# Designing a minibinder for a tyrosine-type recombinase/integrase

Our target is a tyrosine-type recombinase/integrase from Bacillota.

Here is its sequence: MEFQQALDDFLLYLEVEQNYSHNTISSYESDLIIFLGFLQDHKRSTVLEDLTPSLVRRFIQNQTLKRHIQPRTMRRRISSLKSFCQFCLKEQMMSADFMAGIKSPKMDTRLPVYMNLEEVKKLFSYLEQDERSLSLRNEAIFKLLATTGMRRQELIDLSWEQIDLYNETVLVYGKGKKERLLPLHSIMIPLLKRYKASLPKHQTHPLEQWLSS

And here is our starting binder: SDEEKEKFVKAEYKRDQEVIKFFAKELDEIANEPGGKPSKGALKLLKTMQELNEDFYDENREYLVQ

In silico complex, binder last:
Amino acid sequence: MEFQQALDDFLLYLEVEQNYSHNTISSYESDLIIFLGFLQDHKRSTVLEDLTPSLVRRFIQNQTLKRHIQPRTMRRRISSLKSFCQFCLKEQMMSADFMAGIKSPKMDTRLPVYMNLEEVKKLFSYLEQDERSLSLRNEAIFKLLATTGMRRQELIDLSWEQIDLYNETVLVYGKGKKERLLPLHSIMIPLLKRYKASLPKHQTHPLEQWLSS
Amino acid sequence: SDEEKEKFVKAEYKRDQEVIKFFAKELDEIANEPGGKPSKGALKLLKTMQELNEDFYDENREYLVQ
């Protein structure tokens, strides 16, 4: 199967089965198109079955050494390739995992430096021990504030389109046209997945029920 | 429905207050120890949590005012 054909199927899967936003889907498409362009520019096969981990390592070297791509961007592109590869394996479009043994660039997964870990650890334990049915919102909000340091208004205005659970990032809009891409701490990923699953499918904002009209 | 929204709003407001109270108590205990001082980051987090709770109250006053 050709890479482009599988890519089209994958993007449809992300929209229909994962219910991802257009912006998130476009991010996946961009990352995968860049990899396809690398294959074409280096006159490599674009058939899925011909892809190998060695070829992916050469792509990573090209991006980091010749293109000077920031580690966060490279991590996002590797994550997009991994998600695509897993989809292709599940759909039996290929027999081998061409992402096998591929490691992402290291990212710092510690809490923000300005906070004392022990002060926050007790708060997080308190949030996690609450077994009441409405506790996921409470846990998501306060952990997201603590782990990202985003401003109060930025959290209030946050939409699910800005949250990329596969690439582990959140896009935050500052004053005016200024955007910034923040890493999501690894503790947030399973929490936000569970929280999103608990909400109505058409709800576009994590806090819509009580902070917006 | 309004009844479902009122139940949700009251429950979430109360829960947010309980968390804020817990964290404030933790930081106060730290401040009362000999040589104790809560970090600036923890105090900022507490203030932000309180402001969010006030915003939630103001936006939902019709359900929360006795």

Every structure we discuss is a computed model, and every binding outcome is a prediction rather than a measurement.

## 1. E59K

The predicted change in binding for E59K is an increase. On the binder's second helix, glutamate only grazes the target's L211, whereas lysine rests against its W210. Binder L52 also gains a backbone hydrogen bond with that tryptophan, and binder F56 reaches target Q209. Perhaps the longer side chain helps settle the helix against this loop. We carry E59K forward.

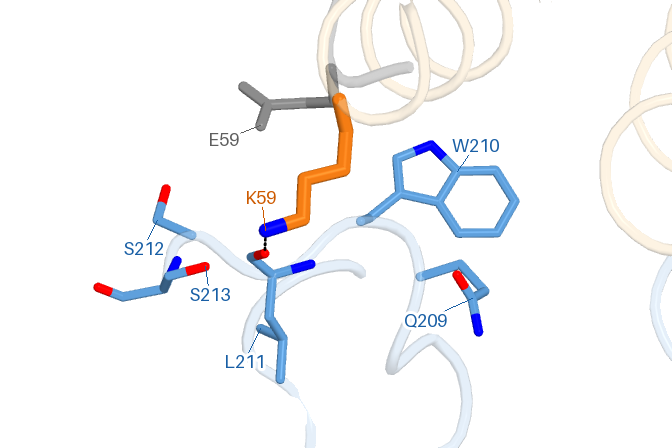
Here is E59K near target Q209, W210 and L211, with the old side chain gray, the new one orange and the target's residues blue. Throughout, dashed lines are the polar contacts of just the one model drawn; the text goes by what most predictions agree on, which may be fewer bonds.

## 2. E12M

Were the binder to take on E12M as well, the expected result would be better binding. This first-helix glutamate lies against target L134 and forms a salt bridge with target R137. Methionine gives up the bridge but touches both residues and adds the target's W210. Flexible, nonpolar packing seems to be worth more here than the charge pair. E12M+E59K becomes the best design so far.

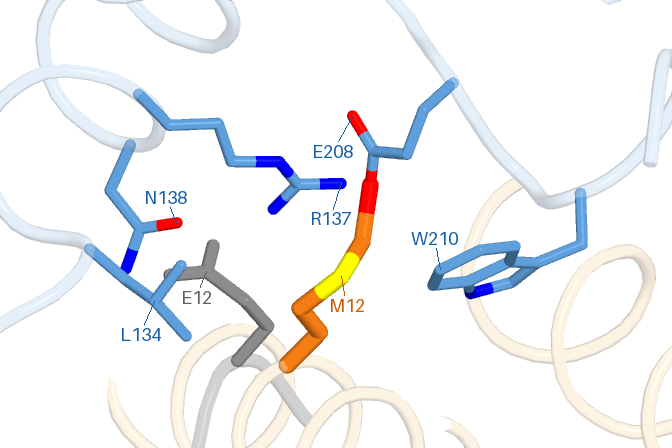
We see E12M beside target L134, R137 and W210.

## 3. F22S

Under F22S, predicted affinity for the target drops sharply. From the first helix, phenylalanine leans on the target's K122 and Y126. With serine, the binder has no reliable placement, plausibly because a small hydroxyl group cannot replace the ring's broad surface. We keep F22.

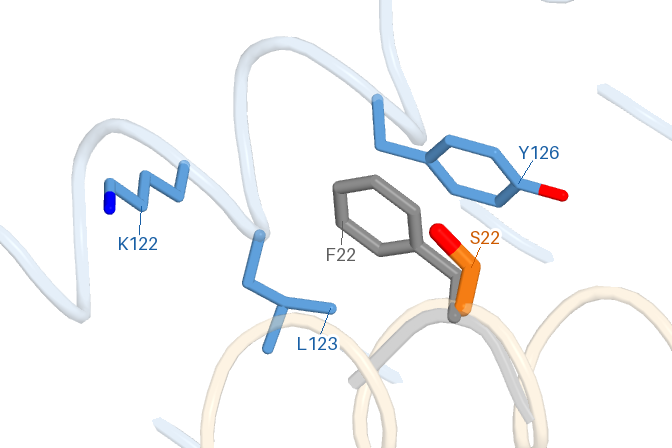
F22S is laid onto the earlier design's pose, next to target K122, L123 and Y126.

## 4. R15Y

For R15Y, the computed change in binding is a large decrease. This first-helix arginine sits close to the target's R132, so you might expect removing its charge to help. But it also donates a hydrogen bond to the backbone of target S133. Tyrosine preserves the packing against target R132 and L134 and loses that bond, which may be the cost. Arginine stays.

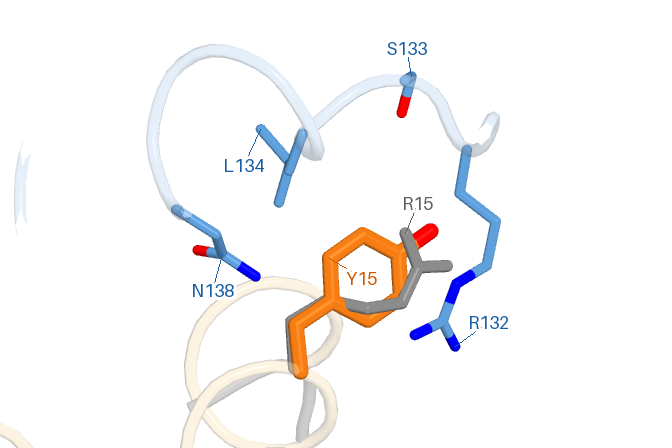
R15Y appears alongside target R132, S133 and L134.

## 5. L45N

If the binder took on L45N, we would predict a severe loss of binding. Leucine, on the second helix, nestles among the target's M115, L145 and A146, all nonpolar. Asparagine leaves us without a trustworthy pose. Its amide would probably shed water there with little hydrogen bonding in return, so we retain leucine.

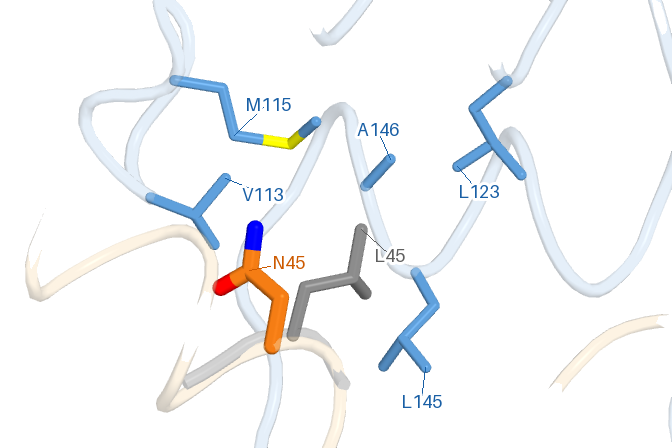
L45N is overlaid on the earlier pose, among target M115, L145 and A146.

## 6. V9Y+R15W

With V9Y+R15W, modeled affinity falls a long way. Binder V9 has no steady contact with the target, while R15 supplies the packing and backbone hydrogen bond we have already met. The double mutant cannot be placed with confidence. We might suspect the loss of arginine, but this design cannot separate the two first-helix mutations. We take neither.

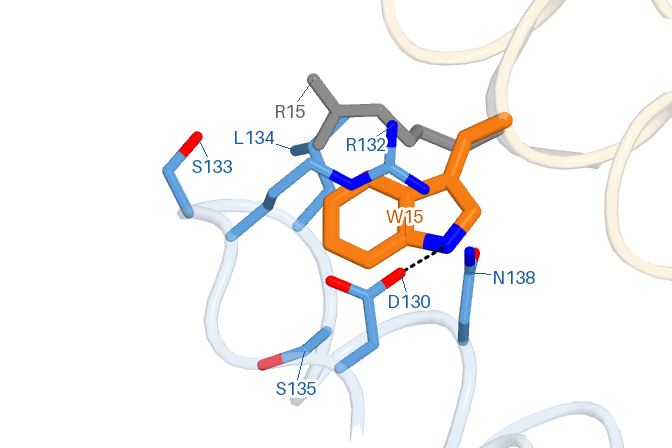
The R15W mutation is shown with target R132, S133 and L134.

## 7. M12N+F22E

The binding prediction for M12N+F22E is a large decrease. Binder M12 had covered target L134, R137 and W210, and binder F22 had covered target K122 and Y126. Both become polar, and no dependable complex emerges. Lost nonpolar packing is a reasonable explanation, though we cannot apportion it between the sites. Both mutations are dropped.

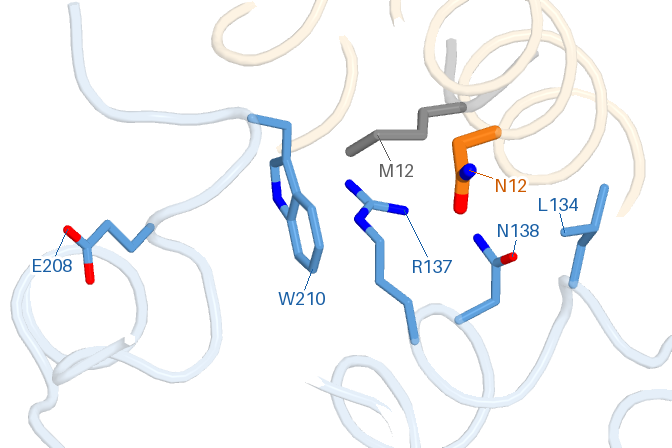
This view shows M12N near target L134, R137 and W210.

## 8. G41L

Were we to introduce G41L, predicted binding would be far weaker. This second-helix glycine just brushes the target's V113, Y114 and M115. The leucine variant has no convincing pose to inspect, but one reading is that the helix passes too close to fit a bulky side chain. A light contact need not mean spare room. We keep glycine.

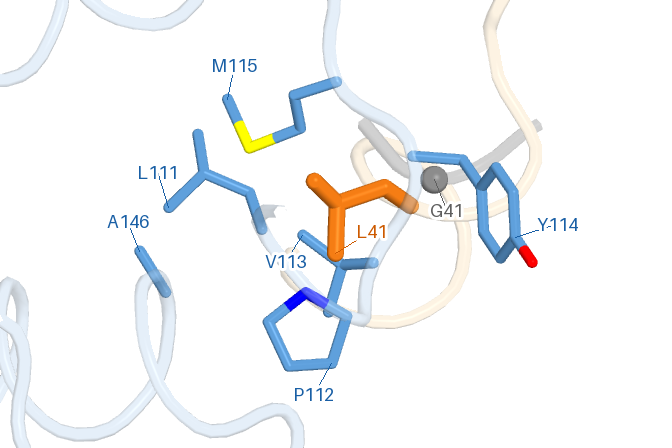
G41L is placed on the earlier pose beside target V113, Y114 and M115.

## 9. V19L+K59F

Under V19L+K59F, computed affinity goes down steeply. Leucine keeps valine's contacts with target Y126, L127 and F142 and adds L123. Phenylalanine sits against target L211, as lysine does in the best design so far. Elsewhere, binder F56 and N60 gain contacts, while binder F22 loses target K122. These contacts do not readily explain so large a drop, and we discard both mutations.

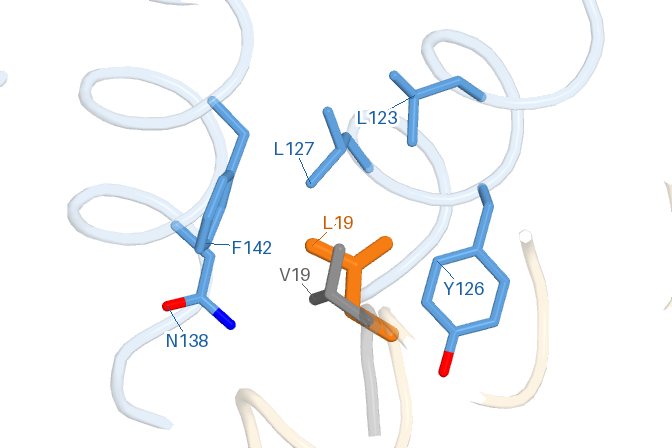
V19L is shown among target L123, Y126, L127 and F142.

## 10. F22T+S39K

The expected effect of F22T+S39K on binding is a large decrease. Besides removing the ring at binder position 22, we replace a serine in the loop between the helices. That serine hydrogen bonds to target E119 and to the backbone of target Y114. Lysine might seem a natural partner for glutamate, yet the model finds no reliable arrangement. Either mutation could be responsible, and neither goes forward.

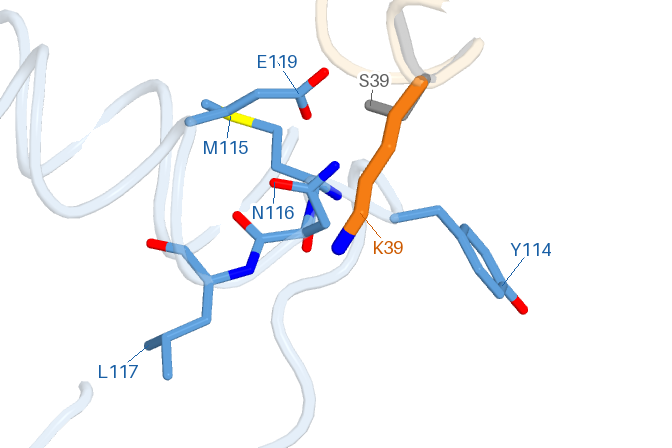
S39K is superimposed on the earlier pose near target Y114, L117 and E119.

## 11. R15H

Should the binder adopt R15H, the predicted result would be much poorer binding. Histidine still touches target R132 and L134, and it makes a hydrogen bond to target N138. Like tyrosine, however, it loses the bond to the target's S133 backbone, and binder A42 also parts from target M115. One hydrogen bond apparently cannot stand in for another here, so we stay with arginine.

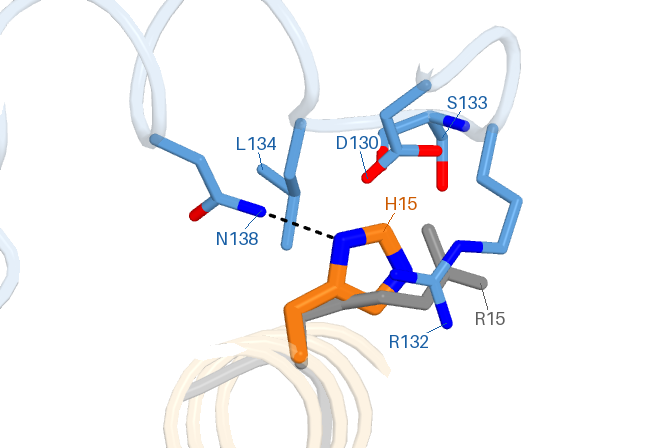
Here we have R15H with target R132, S133, L134 and N138.

## 12. L27Q

With L27Q, predicted affinity declines steeply. This first-helix leucine rests against the target's E119. Glutamine could in principle hydrogen bond to that neighbor, but the variant's placement is uncertain. Leucine may be covering the glutamate's carbon atoms, or supporting the binder's own fold. We leave it in place.

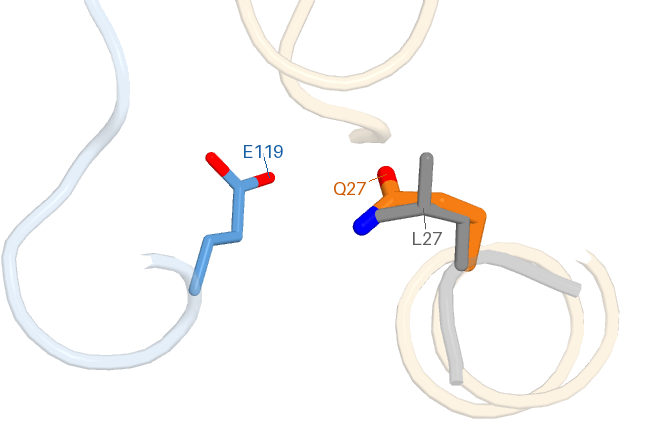
L27Q is laid over the earlier pose beside target E119.

## 13. R15W

For R15W alone, the modeled change in binding is a large decrease, so this mutation is damaging even without V9Y. Tryptophan spreads across target D130, R132, L134, S135 and N138, but makes no hydrogen bond to the S133 backbone. Tyrosine and histidine share that omission, suggesting that arginine's reach and bonding geometry matter more than added surface. R15 remains.

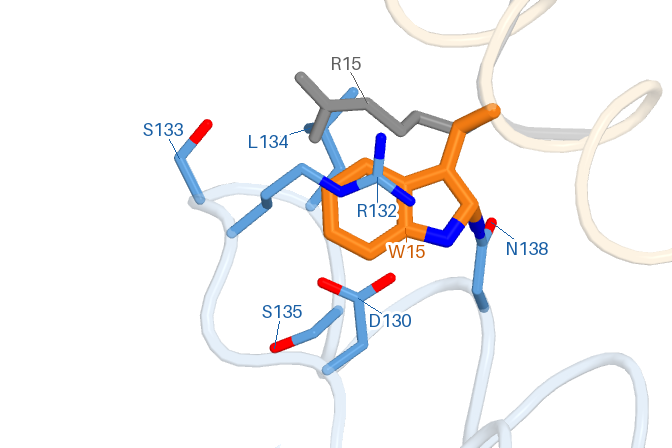
R15W is pictured with target D130, R132, S133, L134, S135 and N138.

## 14. F22D

Were the binder to carry F22D, we would expect a major loss of binding. Aspartate offers a negative charge to target K122, but removes the ring that lay against both that lysine and target Y126. As with serine, there is no credible pose. A possible salt bridge seems a poor substitute for that packing, and we keep phenylalanine.

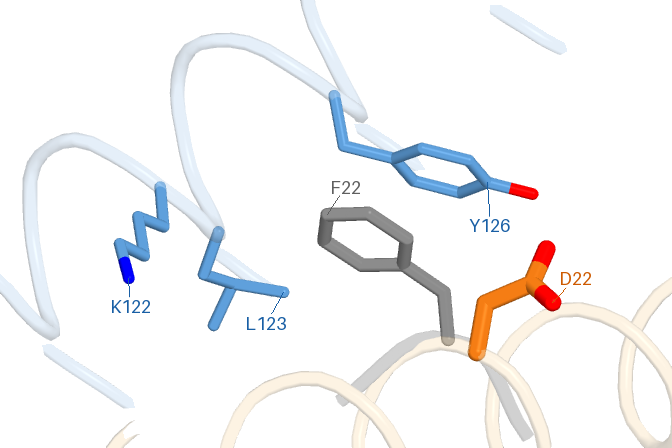
F22D is set onto the earlier pose near target K122, L123 and Y126.

## 15. K5T+A11L

Under K5T+A11L, predicted affinity for the target goes up. Both sites lie early in the first helix. Lysine had no steady partner, whereas threonine meets target L211. Alanine scarcely reached target L134, whereas leucine packs against it. Farther away, binder F23 and I30 gain contact with target E119, while a few other contacts are lost. Extra packing at the edge of the interface may explain the gain, though we cannot credit either mutation alone. We carry both forward.

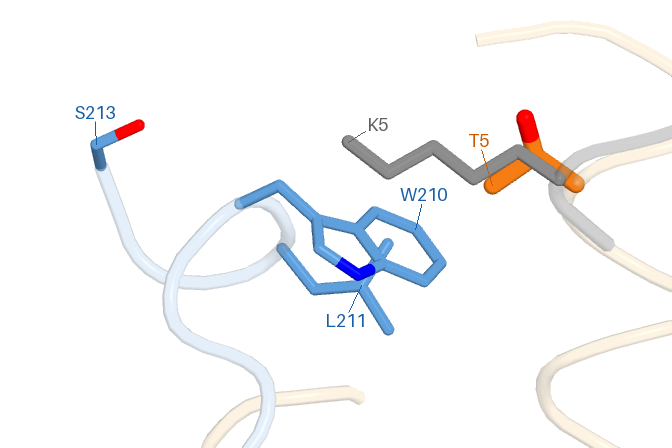
We see K5T next to target W210, L211 and S213.

## 16. E18V

The computed binding change for E18V is a large decrease. This first-helix glutamate forms a salt bridge with target R132, while valine only skims that arginine and target Y126. The binder shifts, and despite some new contacts, its F8, F22 and F23 lose target L134, K122 and E119, respectively. The bridge may therefore help hold the helix in position. We retain E18.

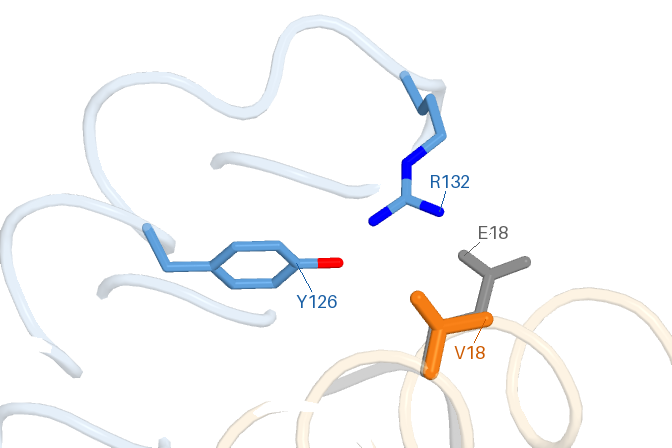
E18V is shown near target Y126 and R132, with the old binder laid onto the new pose.

## What this target wants from a binder

Our best design overall carries K5T+A11L+E12M+E59K. It is predicted to bind far better than the starting binder, and its interface is modeled with confidence.

Here is its sequence: SDEETEKFVKLMYKRDQEVIKFFAKELDEIANEPGGKPSKGALKLLKTMQELNEDFYDKNREYLVQ

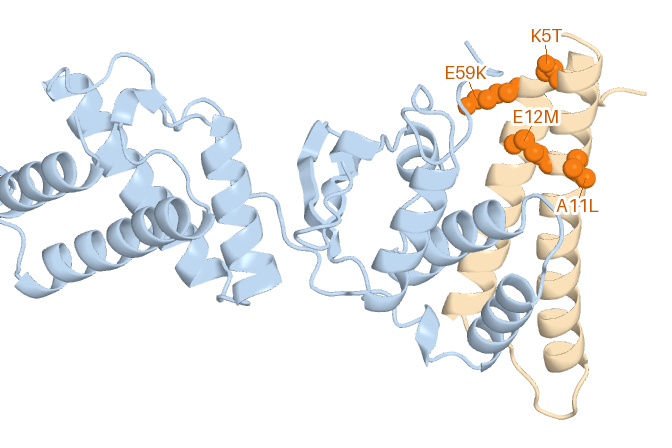
The whole final complex shows the target in pale blue, the binder in pale orange and the side chains that differ from the start as orange spheres.

So what should you take away? The predictions favor a largely nonpolar face on the binder's first helix: methionine at 12 against target L134 and R137, valine at 19 against target Y126, L127 and F142, and phenylalanine at 22 against target K122 and Y126. Binder T5 and L11, tested as a pair, extend that face. On the second helix, they favor leucine at 45 against target L145 and A146, tiny glycine at 41, and lysine over glutamate at 59.

They also favor precisely placed polar side chains: binder R15 reaching the target's S133 backbone, and binder E18 pairing with target R132. Binder D16, S39 and D55 bond to target R137, E119 and R152, respectively, though none is tested alone.

Finally, the predictions argue against polar replacements at binder positions 22, 27 and 45, rings at 15, bulk at 41 and giving up the salt bridge at 18. And as R15W and V19L+K59F remind us, a design can touch more of the target and still be predicted to bind far less well.